The site considered here, on a histidine kinase, posed a problem of mixed chemistry. Its largely helical surface placed exposed leucine and valine side chains among arginines and glutamates, so a binder had to cover nonpolar patches while accommodating charges of both signs. The starting design was a 75-residue minibinder with three helices. Each effect reported below rests on an assessment of a predicted interface, so structures and outcomes alike were computed, not measured.

Target sequence: MMKVGDAMVKDIVTVDYRTPIREVCRIMGEKRIGSVLITREGKPYGIFTERDLVSKVLLEGNLDDEVGKYTSSPLITVSPDYSLREAAKIMADMKIKRLVVIENDEVIGIFTASDLAKAIAKAPLDF

Starting binder sequence: MKKKEKKKMWKKFADEIEDKLEDEEDRVLILLALANGDPNAFEIVRRFLIAKASGDKEAVKELKKILKEIKKKKK

Here is the predicted structure of the unmutated complex.
């Protein structure tokens, strides 16, 4: 049975919460990624996404603002041992598209609605 | 249009545009134009997103050309 840890993305791009939005845009564009994990003092603080850029920064923000000002939602975490069904339920119930995967107090990955869809396409009977 | 009404319209628009901004090259273009551009880049990006949401293909083409020029400028 497939677990979140089997389907999560392990290559996490992180930025410090004080990083200017302009630099975050550069990082996301150059690496072709839709989100970054935000840290404060080395610990998970939040997530900044392209949706946050459009809905918050382009509406009321400034590219010189610290990215920590514009987190998308409370950081929601799970262990890698969660089943895909459990992860899907959390995302649906909390109306979020991303879960941060933590093991032994360390972020080890990010699991997204896209990751869920790919996993279901490969092994639909396990869902 | 009053500030409160503009905010409300933009938030509703942002919710609707997420599905229509699926093209990776458009997303990368927007991000790099914002990274490299001056304050005018905000307005061009906003107009581009509005054009994409409204299906105005000619405006999308024109605004994309402008965004590509902004992307080429380095600080």
């Amino acid at each position: 049975m497939m677990k979140v840890g089997d389907a999560m993305v392990k290559d996490i791009v992180t930025v410090d919460y004080r990083t200017p939005i302009r630099e975050v845009c550069r990082i996301m564009g150059e690496k072709r990624i839709g989100s970054v994990l935000i840290t404060r003092e080395g610990k998970p603080y939040g997530i900044f996404t392209e949706r946050d850029l459009v809905s918050k920064v382009l509406l009321e923000g400034n590219l010189d603002d610290e990215v920590g000002k514009y987190t998308s939602s409370p950081l929601i975490t799970v262990s890698p041992d969660y089943s895909l069904r459990e992860a899907a339920k959390i995302m649906a119930d909390m109306k979020i598209k991303r879960l941060v995967v933590i093991e032994n107090d360390e972020v080890i990955g990010i699991f997204t609605a896209s990751d869920l869809a790919k996993a279901i396409a490969k092994a639909p009977l396990d869902f | 249009m009053k500030k409160k009404e503009k905010k409300k319209m933009w938030k509703k628009f942002a919710d609707e545009i997420e599905d229509k901004l699926e093209d990776e090259e458009d997303r990368v273009l927007i991000l790099l134009a914002l990274a490299n551009g001056d304050p005018n880049a905000f307005e061009i990006v906003r107009r581009f997103l509005i054009a994409k949401a409204s299906g105005d293909k000619e405006a999308v083409k024109e605004l994309k050309k402008i965004l590509k020029e902004i992307k080429k400028k380095k600080k």

Each trial made one replacement in the parent sequence, meaning the best design up to that point, and was compared with it.

## Trial 1: L31F

L31, in the binder's second helix, lay against target C25, M28 and G29. Its replacement with phenylalanine was computed to be unfavorable. The variant could not be placed on the target with confidence, so its contacts were unknown. A rigid ring may have fitted this patch less well than a branched aliphatic chain.

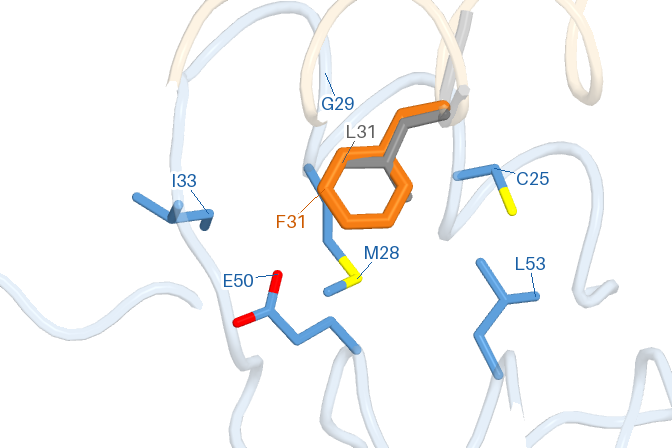
L31F is shown with the old side chain in gray, the new one in orange, and target C25, M28, G29, I33, E50 and L53 in blue. Dashes in these pictures mark polar contacts in a single prediction; the description keeps to bonds found in a majority of the models.

## Trial 2: R46V

From the third helix, binder R46 made a hydrogen bond to the backbone of target L58. With valine in its place, computed binding went down, and no reliable pose emerged. Valine has neither the reach of arginine nor a side-chain donor, so loss of that bond was a plausible cause.

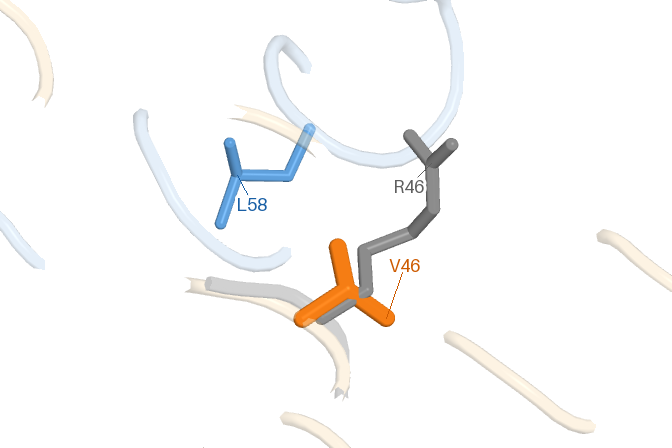
R46V is shown beside target L58.

## Trial 3: A35F

A35, in the binder's second helix, touched target C25 and R26, and its backbone made a hydrogen bond to R26. Phenylalanine here was predicted to be very harmful. The binding arrangement became uncertain, probably because the helices approached too closely to admit a much larger side chain.

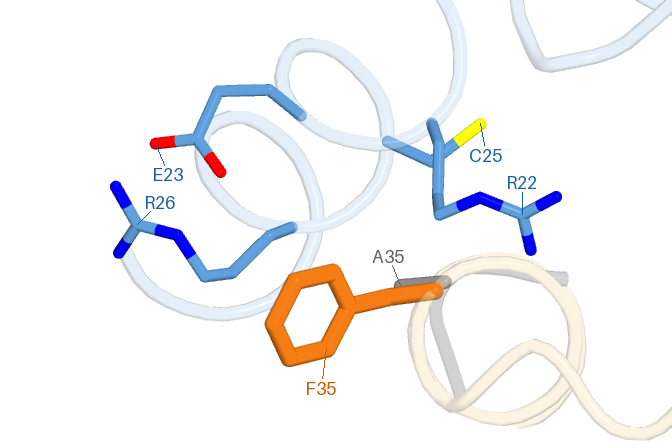
A35F is shown with target R22, E23, C25 and R26.

## Trial 4: L32D

Binder L32, also in the second helix, covered target G29. When it became aspartate, the modelled interface deteriorated sharply, leaving no trustworthy pose. Glycine exposes the backbone to close packing, and a carboxylate there would likely be costly to strip of water. The neighboring target E30 may also have repelled it.

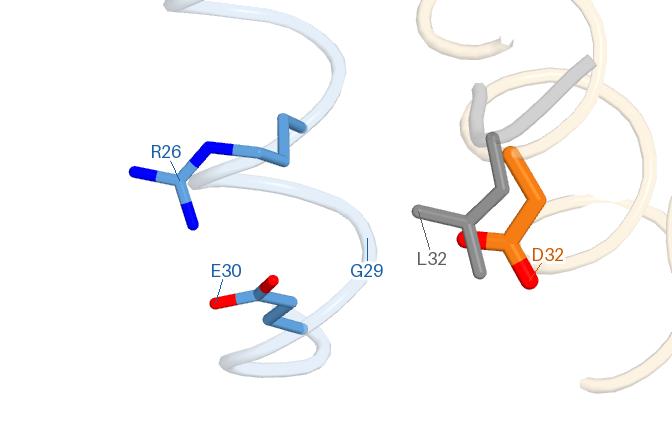
L32D is shown with target R26, G29 and E30.

## Trial 5: I17G

I17, in the loop after the binder's first helix, only grazed target V54. Replacing it with glycine was computed to be strongly favorable, and the variant became the parent sequence.

G17 itself made no lasting contact, but binder K20 and L21 now rested on target V54 and E50, respectively. Glycine permits backbone angles that isoleucine does not, and may have let the loop settle onto the target. The gain came despite binder D19 approaching the like-charged target E50, and despite lost salt bridges from binder D15 to target R51 and from binder R27 to target E50. The backbone hydrogen bond from binder L34 to target R22 also disappeared.

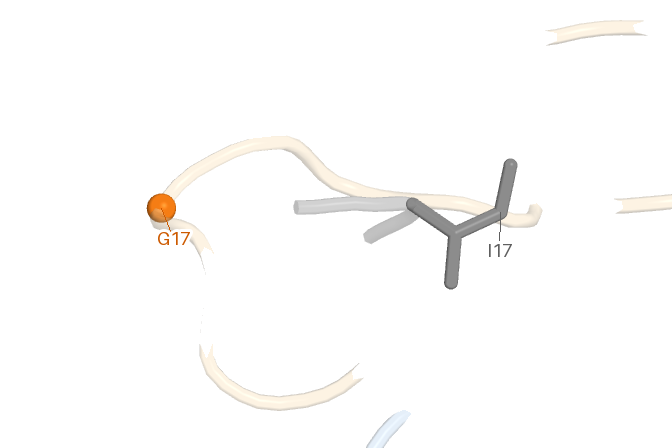
I17G is shown with the old binder laid onto the new pose and no target residue near enough to draw.

## Trial 6: A35L

In the new parent sequence, binder A35 still sat against target C25 and R26. Computed binding fell steeply with leucine, and the variant had no dependable placement. Since an aliphatic chain fared as poorly as the earlier aromatic ring, size was the likely obstacle.

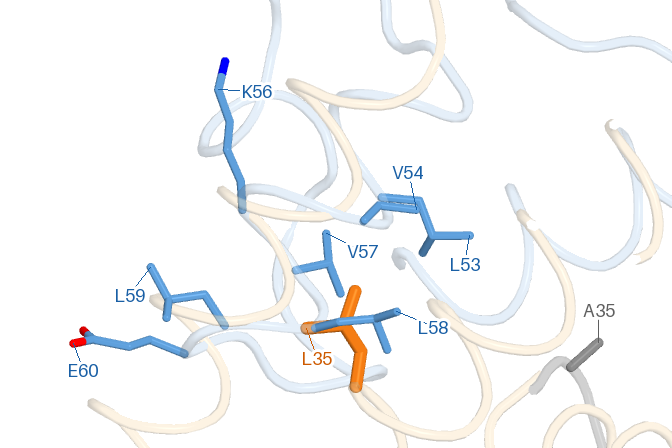
A35L is shown with the variant laid onto the earlier design's pose, alongside target L53, V54, K56, V57, L58, L59 and E60.

## Trial 7: V28T

V28, in the binder's second helix, leaned on target R32. Threonine was predicted to be harmless but no better, and valine was retained. T28 touched target G29 instead, while binder E24 packed on R32 and binder R27 gained a hydrogen bond to its backbone and contact with target I33. Binder F42 lost touch with target N62. Threonine's valine-like shape probably made the exchange easy to absorb.

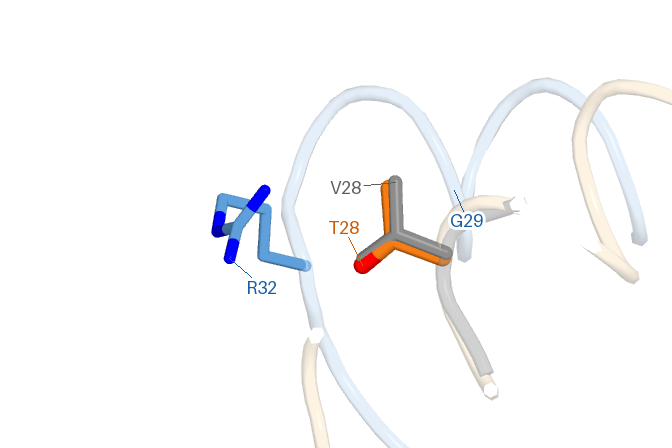
V28T is shown with target G29 and R32.

## Trial 8: A33M

Binder A33 belonged to the second helix but had no persistent contact with the target. Methionine was computed to be highly unfavorable. M33 made no such contact either, so the contacts did not explain the result. The longer chain may have disturbed packing within the binder.

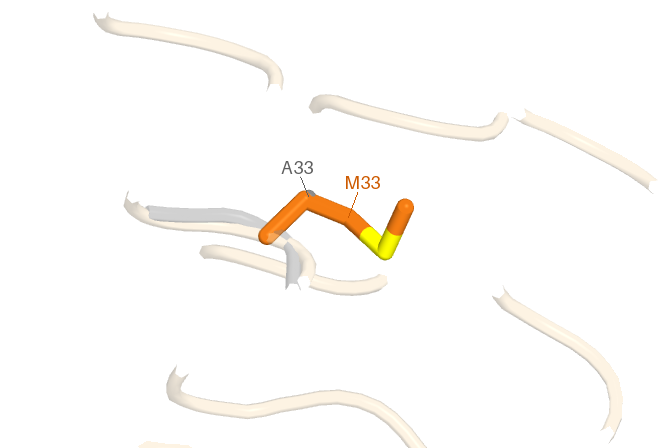
A33M is shown with no target residue close enough to draw.

## Trial 9: A14V

In the binder's first helix, A14 nestled against target V54 and S55. The modelled interface deteriorated greatly with valine. V14 kept S55 and formed a backbone hydrogen bond to target R51, but no longer packed on V54. Binder K20 also left V54, and binder V45 left target L58. Gains elsewhere, including a restored salt bridge from binder R27 to target E50, did not compensate. The branched side chain probably crowded a close approach.

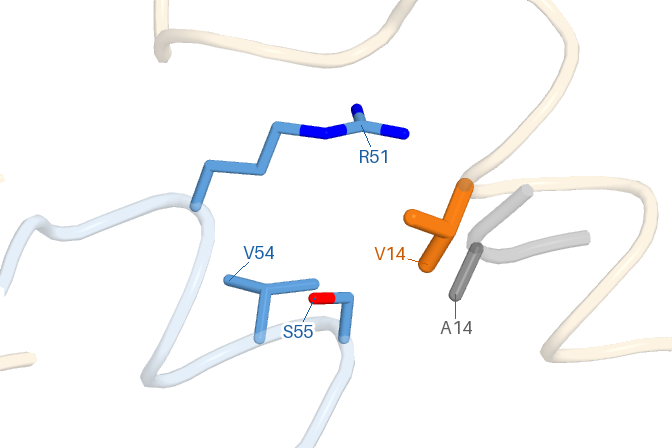
A14V is shown with target R51, V54 and S55.

## Trial 10: F42V

F42, in the binder's third helix, spread across target V57, L58, G61, N62 and L63. On its replacement with valine, computed binding went up, and this variant became the parent sequence. V42 touched only G61 and L63. However, binder L34 regained packing on target L58 and L63, along with its backbone hydrogen bond to target R22. Removing the ring may have let L34 seat more fully, so a smaller footprint at one position could benefit the whole.

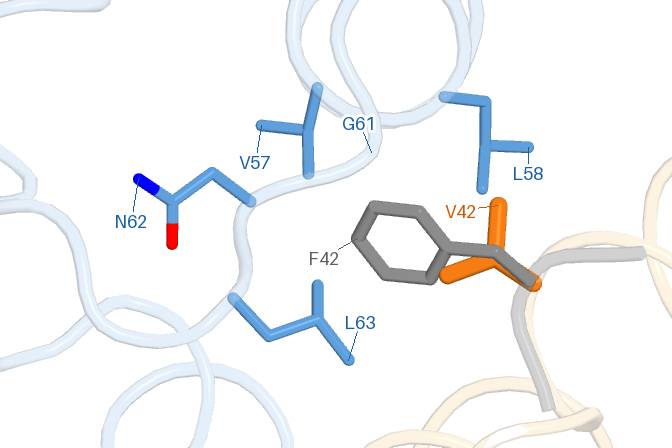
F42V is shown with target V57, L58, G61, N62 and L63.

## Trial 11: W10K

W10, in the binder's first helix, packed against target L58 and L59 and made a hydrogen bond to the backbone of target V54. Lysine was predicted to be harmful. K10 merely brushed L59, and the binder shifted, separating its K7 from target L59 and E60 and its A14 from target V54. The indole, which combines a broad nonpolar face with a hydrogen-bond donor, had apparently anchored this helix.

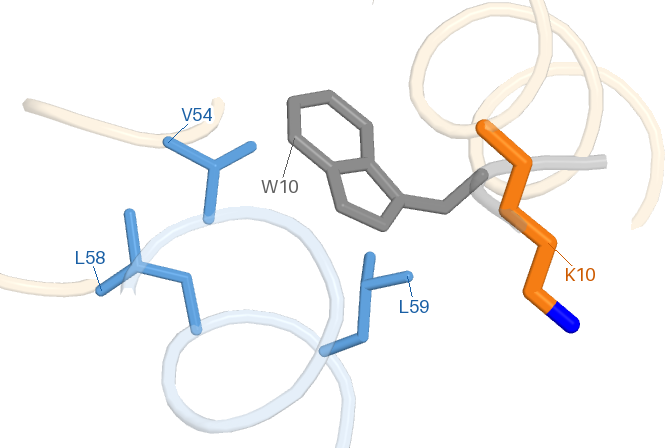
W10K is shown with target V54, L58 and L59.

## Trial 12: K11V

The adjacent binder residue, K11, had only a glancing contact with target L59. With valine, the modelled interface deteriorated. V11 did pack on L59, but binder D19 lost its salt bridges to target R51 and K97. Those losses may have outweighed the new contact, as may valine's weaker preference for helices.

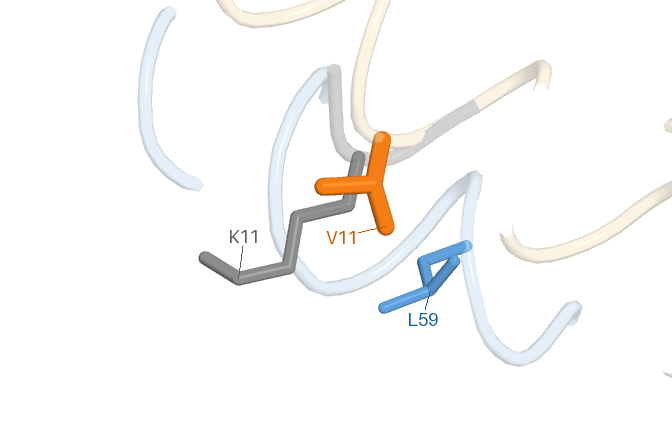
K11V is shown beside target L59.

## Trial 13: V28T

Threonine was tried again at binder V28, which still lay against target R32 in the parent sequence carrying F42V. Computed binding stayed about level, and valine remained. T28 again touched target G29. Binder R27 made a hydrogen bond to the backbone of target R32 but approached the like-charged target R98, effects that may have offset each other.

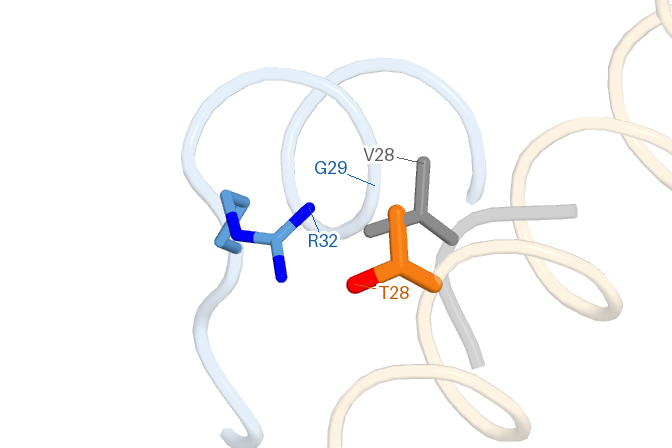
V28T is shown alongside target G29 and R32.

## Trial 14: K7R

K7, in the binder's first helix, packed on target L59 and formed a salt bridge with target E60. Arginine was computed to be neutral, so lysine was kept. R7 preserved both interactions, suggesting that either long, positively charged side chain could serve.

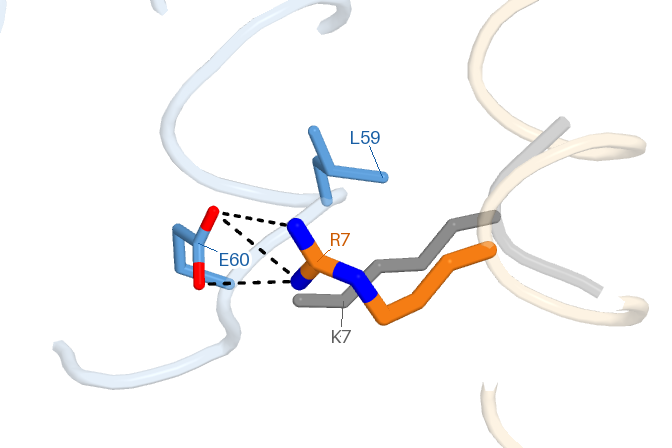
K7R is shown with target L59 and E60.

## Trial 15: L31H

Binder L31, still against target C25, M28 and G29, was replaced with histidine. This was predicted to be harmful. H31 touched the same residues, while binder D19 lost its salt bridge to target R51 and binder R27 regained one to target E50. Together with L31F, the result suggested that flat rings suited this patch poorly, with histidine's polarity a possible further cost.

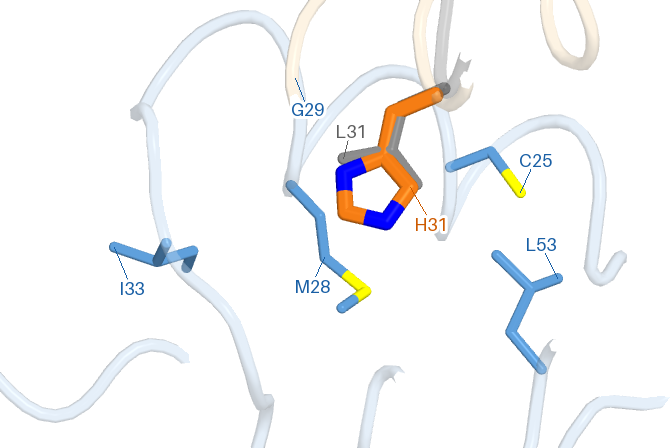
L31H is shown with target C25, M28, G29, I33 and L53.

## Trial 16: V28Q

Binder V28, resting on target R32, was replaced with glutamine. The modelled interface was essentially unchanged in quality, and the parent sequence stood. Q28 packed on target G29 and R32 and made hydrogen bonds to both, reaching G29 through its backbone. Binder E24 lost its salt bridge to R32, so one polar interaction seemed to have been traded for another.

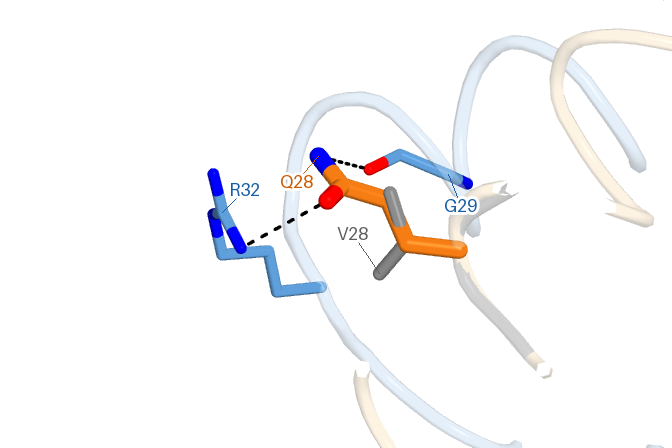
V28Q is shown with target G29 and R32.

## The resulting design

The best design carried I17G and F42V. Its predicted binding was far better than that of the start, and its interface was modelled with confidence.

Final binder sequence: MKKKEKKKMWKKFADEGEDKLEDEEDRVLILLALANGDPNAVEIVRRFLIAKASGDKEAVKELKKILKEIKKKKK

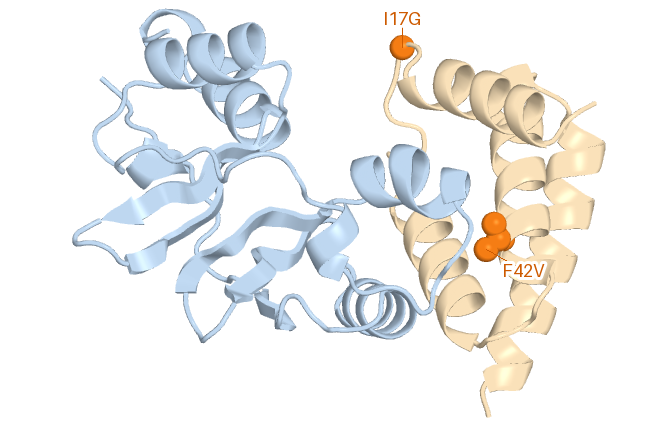
The final complex is shown with the target in pale blue, the binder in pale orange and the side chains that differ from the start as orange spheres.

The predictions favored close nonpolar packing on two parts of the target. Around target C25, R26 and G29, they preferred leucine at binder positions 31 and 32 and alanine at 35. Around target V54, L58, L59 and L63, they preferred tryptophan at binder position 10, alanine at 14, valine over phenylalanine at 42, and arginine at 46 to reach the backbone of L58. Binder L34 spanned both parts, though it was never varied. Glycine at binder position 17 was favored, probably for letting the loop pack.

The edges were more permissive: binder position 7 accepted lysine or arginine opposite target E60, and position 28 accepted valine, threonine or glutamine. The predictions argued against added bulk at binder positions 14, 33 and 35, rings at 31, negative charge at 32, lysine at 10, and valine at 11 or 46. Extra contacts alone were an unreliable guide, since both retained replacements made a side chain smaller.